Side-chain swaps in an antibody against a PepSY domain protein

The target is a PepSY domain-containing protein from Bacillota, with this sequence: MICPFCNLWDGYWRQYRINTETAIQNALQRVPGQVLRVEMDVEDGLLVYEIHIRTTNGMVYEVTIDANTGEILEVDRQDD

Its site spans helix, loop and strand, mixing aromatic and aliphatic side chains with charged ones. The binder is an antibody Fv, which starts as: VH: QITLKESGPTLVKPTQTLTLTCTFSGFSLSTIVGPDSWIRQPPGKALEWLASIFFKRFKYYNPSLKSRLTVTKDTSKNQVVLTMTNMDPVDTATYYCARADRGYLAYWGQGTLVTVSS VL: DIQMTQSPSSLSTSVGDRVTITCRASQDISYYLAWYQQKPGKAPKLLIYDADSLESGVASRFSGSGSGTDFTFTISSLQPEDVATYFCQQRYDGPLTFGQGTKLEIK

Structure prediction before any mutation:
């Protein structure tokens, strides 16, 4: 039996294929601006990068990127 | 460029608990943010993975040693801490911390030799 | 646990020679294999990831190949600074496991 939090090493370690630089480049192509921070997390059973970008008008966005494929999964505006 | 350094005692007695700290420095926007691991190497022998921690809470231990290991992460101090209970002379080794990139151990500390003897 | 067996355990050759080291996994690990170099008194350094991909900043004389259970690490022309122990490592399944190492010397 495989569950997202029961065997994170086996399920997520193999997913970890995209490096931080590529994740940042993909995020910046979608949301141009200045990267404030980068984190890794698990969302909905996926290993992801969470990248916070400040745009030129001062808005901060969180871009969620699949660590296996480099695909953008979500772009959320942050209140800060 | 990220830099890792292990610190802690270099000599412990059998049955004592070992606590090692890995301190990260050299932050930048390109800092690699992958999981952190502890690995040991007995003199003249193969590397042995001990534990890894994702996001300060998802923890993985070598099953053969799991009852003796605890790993924690304090992001405010940029530190990862390993605790290993009931040390024995066979646990004498160089202990490394490392951070993964693309799932492989791309960044290593210099290592610290821990000797376990009476 | 997945066992990684390296061959040979030690090797002594001349500067300029081609060096080949093999690593065999006890089960199919696809391409989830890395090669590390460890010089005396130093931490391992990642050279090859995903079986055949060269890590940034690593000299092009180093290469890797293979998939499944049989993997090869090659130094095309041995240099004096390549004296070290070389390890393979799998990340297909936990626990992470390493080969026992190949000690490379220059005669």
């Amino acid at each position: 039996m495989i569950c997202p939090f029961c065997n994170l090493w086996d399920g997520y370690w193999r997913q970890y294929r995209i490096n931080t630089e590529t994740a940042i480049q993909n995020a910046l192509q979608r949301v141009p601006g200045q990267v404030l921070r980068v984190e890794m997390d698990v969302e909905d059973g996926l290993l992801v990068y969470e990248i916070h970008i400040r745009t030129t008008n001062g808005m901060v966005y969180e871009v969620t990127i699949d660590a296996n494929t480099g695909e953008i999964l979500e772009v959320d505006r942050q209140d800060d | 460029q990220i830099t890792l350094k292990e610190s802690g005692p270099t000599l412990v007695k059998p049955t004592q608990t070992l606590t090692l700290t890995c301190t990260f420095s050299g932050f930048s926007l390109s800092t690699i943010v992958g999981p952190d691991s502890w690995i040991r190497q007995p003199p003249g022998k193969a590397l042995e993975w001990l534990a890894s921690i994702f996001f300060k809470r998802f923890k993985y231990y070598n099953p053969s040693l799991k009852s003796r290991l605890t790993v924690t992460k304090d992001t405010s101090k940029n530190q990862v801490v390993l605790t290993m209970t009931n040390m024995d002379p066979v646990d004498t080794a160089t202990y490394y911390c490392a951070r993964a990139d693309r799932g492989y151990l791309a960044y290593w500390g210099q290592g610290t030799l821990v000797t376990v003897s009476s | 646990d997945i066992q990684m067996t390296q061959s040979p355990s030690s090797l002594s050759t001349s500067v300029g020679d081609r060096v080949t080291i093999t690593c065999r996994a006890s089960q199919d690990i696809s391409y989830y294999l890395a090669w590390y170099q460890q010089k005396p008194g130093k931490a391992p350094k990642l050279l090859i990831y995903d079986a055949d991909s060269l890590e940034s900043g690593v000299a092009s004389r180093f290469s890797g190949s293979g998939s499944g259970t049989d993997f090869t690490f090659t130094i095309s022309s041995l240099q004096p600074e390549d004296v070290a122990t070389y390890f393979c490592q799998q990340r297909y399944d936990g626990p992470l496991t390493f080969g026992q190492g190949t000690k490379l010397e220059i005669k």

Binder residues are marked VH or VL, and unmarked residues are the target's. Numbering runs sequentially along each chain, not by an antibody scheme. Every structure and effect described here comes from computation rather than measurement. Each mutant is made from the best design so far, called the reference, and compared with it.

Q: What is the predicted binding outcome of isoleucine in place of VH Ala100 and tyrosine in place of VH Asp101?

A: A reduction. VH Ala100 rests against Trp13, while VH Asp101 only grazes Tyr16 and Asn19. Larger side chains may crowd this part of CDR-H3, but the mutant cannot be placed reliably on the target, so that is a guess. The starting design remains the reference.

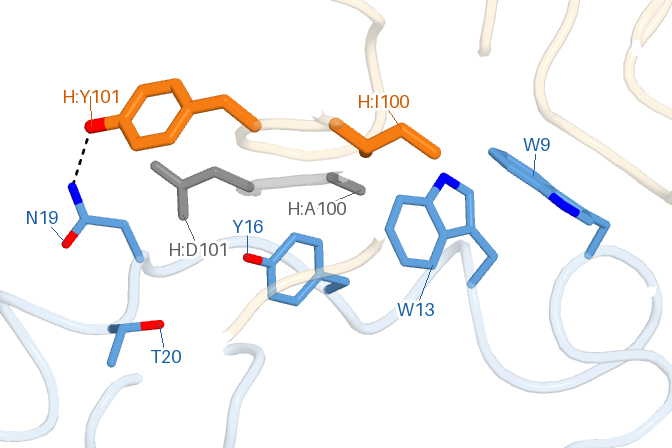
The swaps to VH Ile100 and VH Tyr101 near Trp13, Tyr16 and Asn19, with old side chains gray, new ones orange and target residues blue. Only one of the repeated predictions is pictured each time, with dashes for its possible hydrogen bonds; the description keeps to bonds found in a majority of the models.

Q: With leucine in place of VH Tyr60 and serine in place of VH Gly103, does the mutant retain, exceed or fall short of the reference's predicted binding?

A: It falls short. In the reference, VH Tyr60 lies against Trp9 and the backbone of VH Gly103 hydrogen-bonds to Trp13. The mutant has no trustworthy pose, and neither swap can be singled out. Both are dropped.

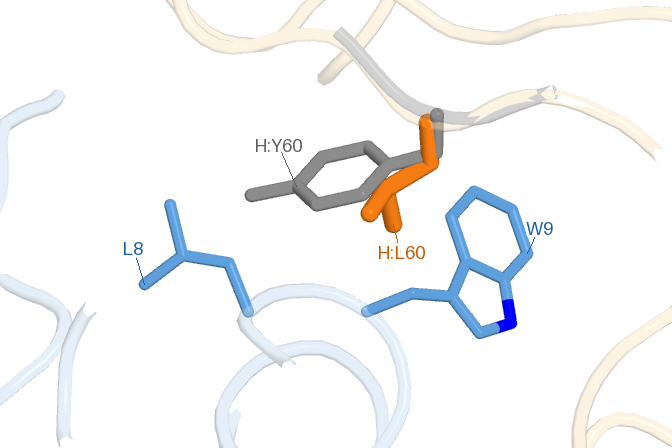
Leucine in place of VH Tyr60 near Leu8 and Trp9, with the mutant laid onto the reference's pose.

Q: Do methionine in place of VH Phe58 and leucine in place of VH Tyr60 improve complementarity with the target?

A: Yes, predicted binding improves. VH Phe58 leans on Phe5, whereas the flexible methionine meets Tyr12, and the leucine keeps the Trp9 contact. VH Ala100 gains Tyr16, although VH Val33 loses Met40 and VH Arg57 loses its salt bridge to Asp41. Slimmer hydrophobic side chains in CDR-H2 may settle more easily against the target's rings. Both swaps are carried forward.

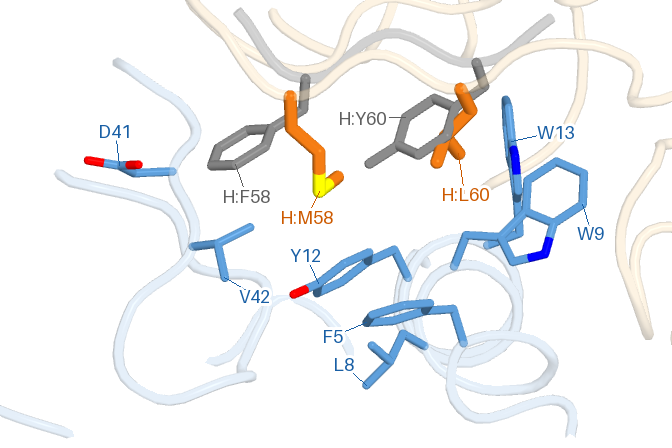
The swaps to VH Met58 and VH Leu60, with Phe5, Trp9 and Tyr12.

Q: With tryptophan in place of VH Phe54, how does the binder compare with the reference?

A: It is predicted to bind better. The phenylalanine in CDR-H2 already touches Tyr12, Trp13 and Leu47. Tryptophan keeps these and reaches Tyr16 too, so its larger ring system probably fills this hydrophobic patch more completely. Nearby, VH Val33 regains Met40 and VH Asp101 meets Asn19, while VH Ala100 leaves Tyr16. This mutant becomes the reference.

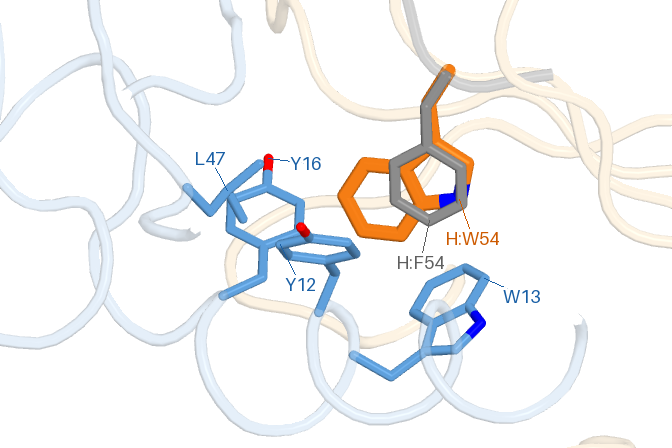
Tryptophan in place of VH Phe54, among Tyr12, Trp13, Tyr16 and Leu47.

Q: Could you tell me whether proline in place of VL Asp93 and aspartate in place of VL Leu96 make a weaker or a stronger binder?

A: A far weaker one, by prediction. In CDR-L3, proline removes a negative charge close to Asp10 and touches Asp10 and Arg14. However, VL Leu96 sits against Trp13 in the reference, and the aspartate finds no steady partner. The pose shifts, and VH backbone hydrogen bonds to Tyr16 and Thr20 disappear. A charge beside the Trp13 ring is a plausible cause, though the swaps are not separated. Neither is kept.

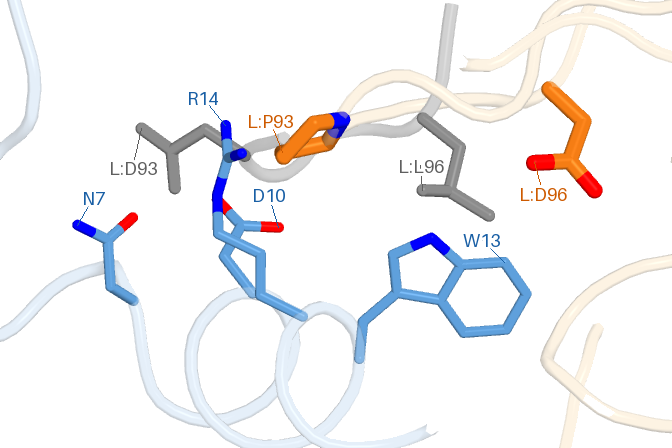
The swaps to VL Pro93 and VL Asp96, with Asp10, Trp13 and Arg14.

Q: What is the predicted binding outcome of tryptophan in place of VL Leu96?

A: A reduction. The tryptophan keeps Trp13 and adds Trp9, and new hydrogen bonds form elsewhere. Yet VH Pro35 loses Tyr16, VH Trp54 loses Tyr12 and VH Ala100 loses Trp13. The added bulk seems to disturb how VH fits the aromatic cluster, and the leucine stays.

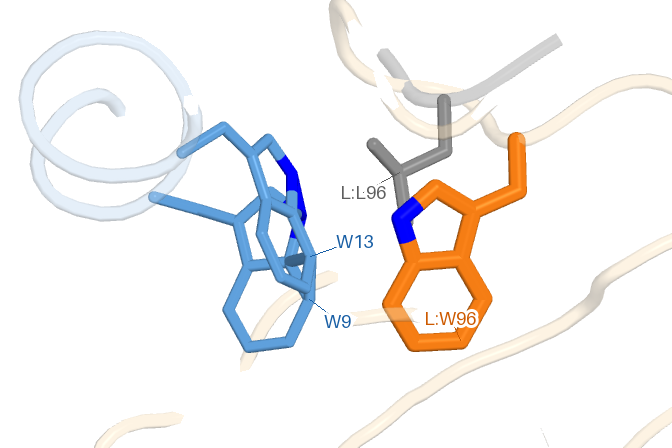
Tryptophan in place of VL Leu96, beside Trp9 and Trp13.

Q: With leucine in place of VH Met58, does the mutant retain, exceed or fall short of the reference's predicted binding?

A: It roughly retains it. The methionine touches Trp9 in the current reference, and leucine touches Tyr12 instead. These similarly sized hydrophobic side chains apparently trade one aromatic partner for another at little cost. The reference is unchanged.

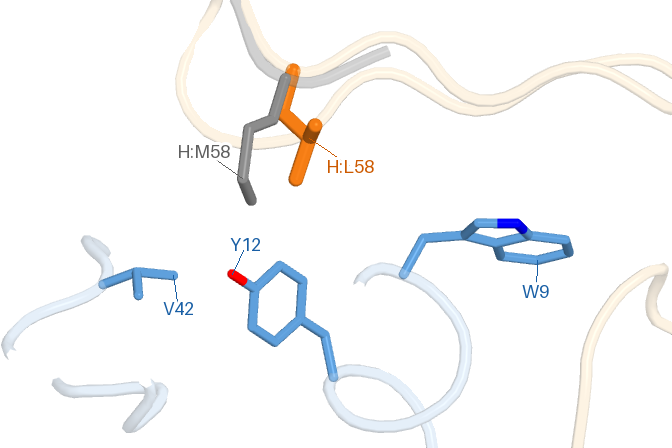
Leucine in place of VH Met58, with Trp9, Tyr12 and Val42.

Q: Do glutamate in place of VH Met58 and valine in place of VH Asp101 improve complementarity with the target?

A: No, predicted binding worsens. Glutamate still lies against Trp9, but brings a charge to a largely nonpolar contact. Valine only brushes Tyr16 and Asn19, where the aspartate rests against Asn19. Either change could be responsible, and both are discarded.

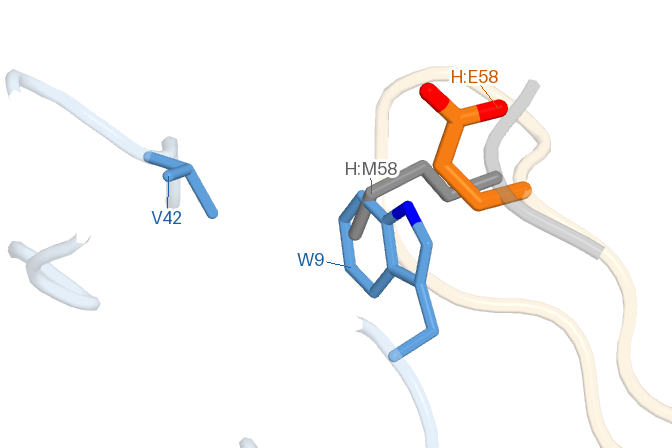
Glutamate in place of VH Met58, near Trp9 and Val42.

Q: With glycine in place of VL Asp50 and tryptophan in place of VL Tyr92, how does the binder compare with the reference?

A: It is predicted to bind far worse. VL Tyr92 lies along Arg14 and hydrogen-bonds to it through the backbone, while VL Asp50 is just within reach of Arg17. Removing an acid near one arginine or enlarging the ring beside the other could hurt, but there is no dependable pose to show this. The reference stands.

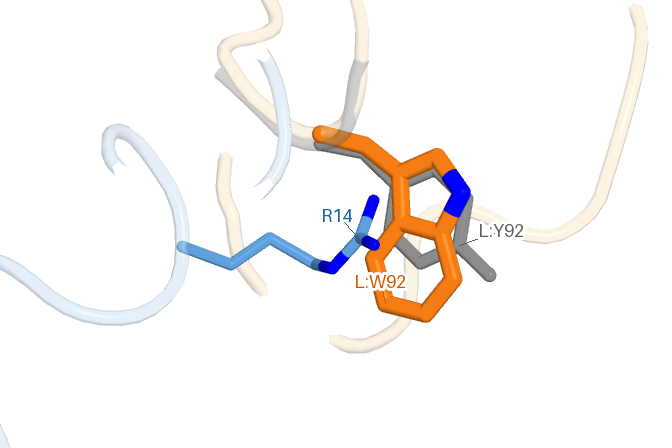
Tryptophan in place of VL Tyr92 beside Arg14, with the mutant laid onto the reference's pose.

Q: Could you tell me whether glycine in place of VH Pro35 makes a weaker or a stronger binder?

A: A far weaker one, as modelled. The proline ring in CDR-H1 nestles against Trp13 and Tyr16, whereas glycine holds no lasting contact. Despite some new contacts elsewhere, VH Trp54 loses Leu47, and VH Phe55 loses Val42 and Leu47. Proline probably supplies both a nonpolar surface and loop stiffness, and it stays.

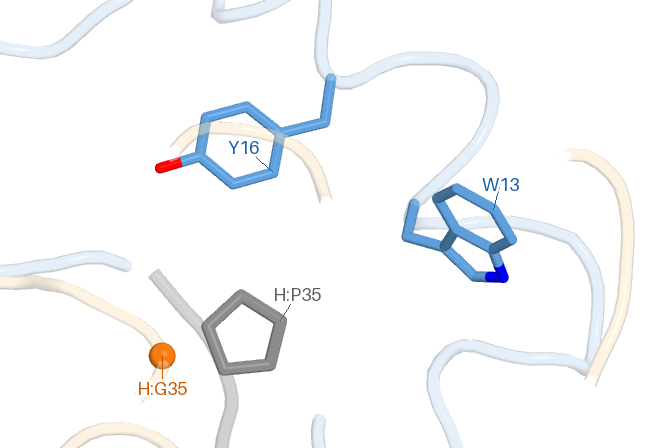
Glycine in place of VH Pro35, with Trp13 and Tyr16.

Q: What is the predicted binding outcome of valine in place of VH Ile32 and phenylalanine in place of VH Trp54?

A: A reduction. Valine, like isoleucine, only skims Tyr16 and Thr20. Phenylalanine holds Trp13 but gives up Tyr12, Tyr16 and Leu47. Given the earlier gain from tryptophan alone, the smaller ring is the likelier cause. Neither swap is adopted.

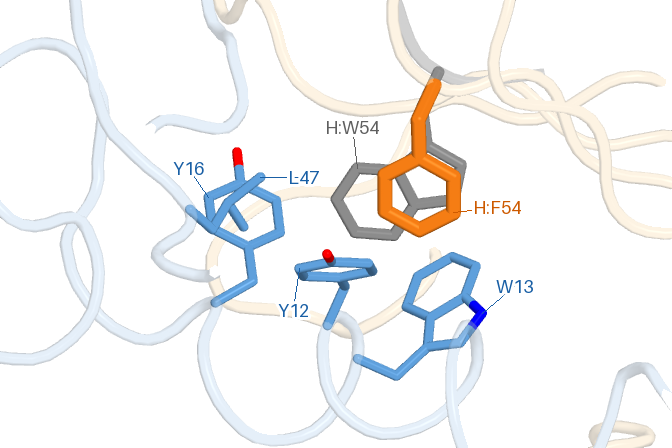
Phenylalanine in place of VH Trp54, with Tyr12, Trp13, Tyr16 and Leu47.

Q: With leucine in place of VH Gly103, does the mutant retain, exceed or fall short of the reference's predicted binding?

A: It falls short. In the reference, this glycine makes a backbone-to-backbone hydrogen bond with Tyr16. Leucine instead presses against Trp13 and Tyr16, while VH Pro35 loses Trp13 and VH Trp54 loses Tyr12 and Trp13. The new side chain appears to compete for a surface that is already well covered. Glycine is kept.

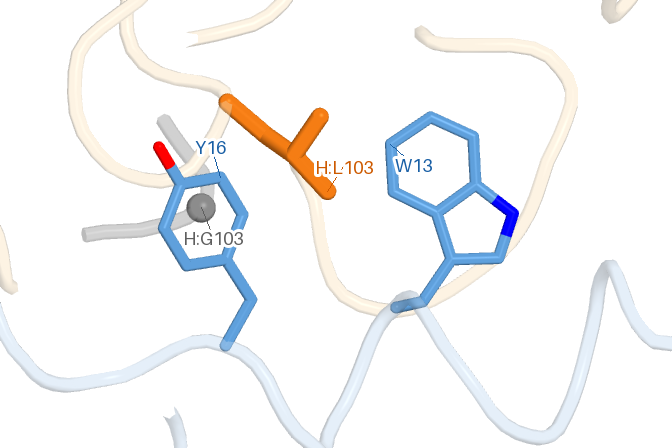
Leucine in place of VH Gly103, beside Trp13 and Tyr16.

Q: Do valine in place of VH Ser37 and tyrosine in place of VL Asp93 improve complementarity with the target?

A: No, predicted binding worsens. Locally both look reasonable: valine meets Trp13 more fully than serine does, and tyrosine lies against Asp10 without the charge repulsion. But VH Phe55 leaves Asp41, Val42 and Leu47 for Glu39, which may outweigh those gains. Both swaps are set aside.

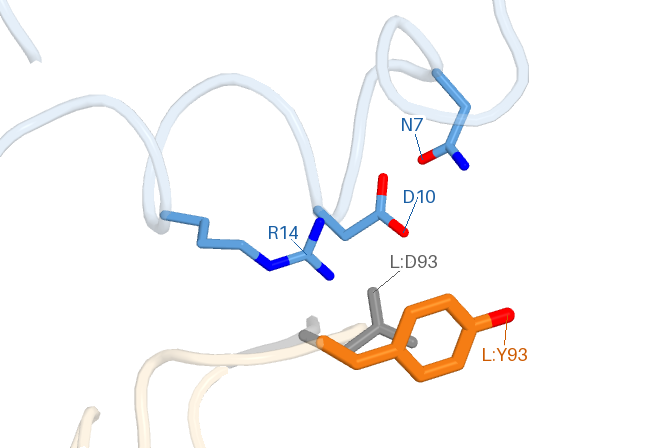
Tyrosine in place of VL Asp93, with Asn7, Asp10 and Arg14.

Q: With proline in place of VH Ile32 and asparagine in place of VL Tyr32, how does the binder compare with the reference?

A: It is predicted to bind better. In CDR-L1, the tyrosine leans on Arg14, whereas asparagine hydrogen-bonds to Arg17, its amide oxygen being a natural acceptor for arginine. VL Arg91 also settles against Trp13 and Arg14. The proline remains at the fringe of Tyr16 and Thr20, though it may stiffen CDR-H1. VH backbone hydrogen bonds to those residues are lost, as is a contact with Asn19. Neither swap can be credited alone, and both are carried forward.

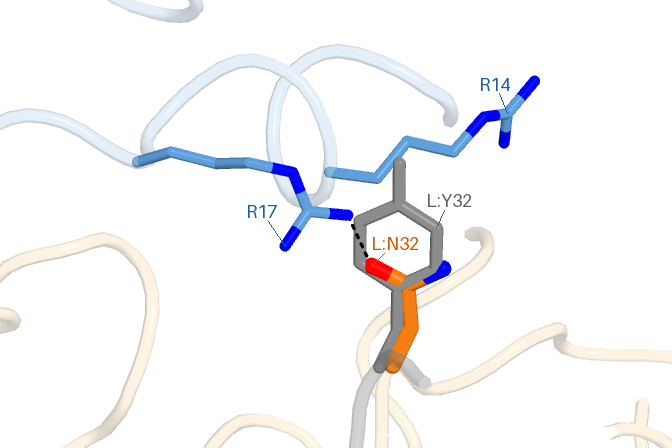
Asparagine in place of VL Tyr32, with Arg14 and Arg17.

Q: Could you tell me whether proline in place of VH Val33 and phenylalanine in place of VH Trp54 make a weaker or a stronger binder?

A: The prediction is a far weaker one. Proline keeps the valine's contact with Met40 but not with Val38. The pose shifts, leaving phenylalanine on Leu8 and Trp9, away from the patch that tryptophan fills, and VL Asp50 loses a salt bridge to Arg17. Both swaps may loosen the hydrophobic anchoring, and neither is kept.

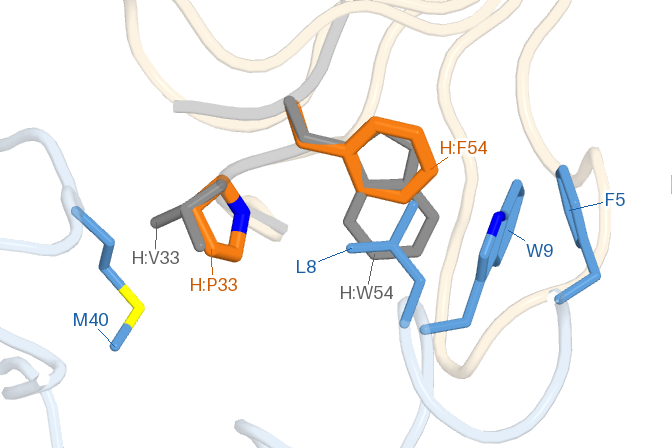
The swaps to VH Phe54 and VH Pro33 near Leu8, Trp9 and Met40, with the reference laid onto the mutant's pose.

The best design overall differs from the start by VH Pro32, VH Trp54, VH Met58, VH Leu60 and VL Asn32. It is predicted to bind far better than the start, and its interface is modelled with confidence.

Its sequence is: VH: QITLKESGPTLVKPTQTLTLTCTFSGFSLSTPVGPDSWIRQPPGKALEWLASIWFKRMKLYNPSLKSRLTVTKDTSKNQVVLTMTNMDPVDTATYYCARADRGYLAYWGQGTLVTVSS VL: DIQMTQSPSSLSTSVGDRVTITCRASQDISYNLAWYQQKPGKAPKLLIYDADSLESGVASRFSGSGSGTDFTFTISSLQPEDVATYFCQQRYDGPLTFGQGTKLEIK

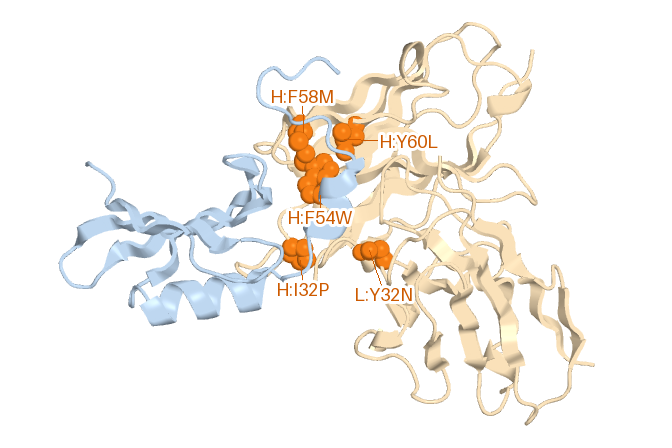
The whole final complex, with the target pale blue, the binder pale orange and side chains that differ from the start as orange spheres.

The predictions favor a binder that fits closely around the target's Trp13 and Tyr16. That means a large aromatic at VH 54, where tryptophan beats phenylalanine, along with proline at VH 35, glycine at VH 103 and a medium-sized hydrophobic side chain at VL 96. A small residue probably suits VH 100 too. On the strands, VH Val33 and VH Phe55 provide nonpolar cover for Val38, Met40, Val42 and Leu47. Methionine and leucine serve about equally at VH 58.

Around Arg14 and Arg17, the favored design offers polar partners: a hydrogen bond from VL Asn32, a salt bridge from VL Asp50 and a backbone hydrogen bond from VL Tyr92, with VL Arg91 bonding to the nearby target backbone. The predictions argue against extra bulk at VH 103 or VL 96, against glycine at VH 35 and, less certainly, against acids facing the target's tryptophans. They also caution against gaining a local contact at the expense of those made by VH Pro35, VH Trp54 or VH Phe55.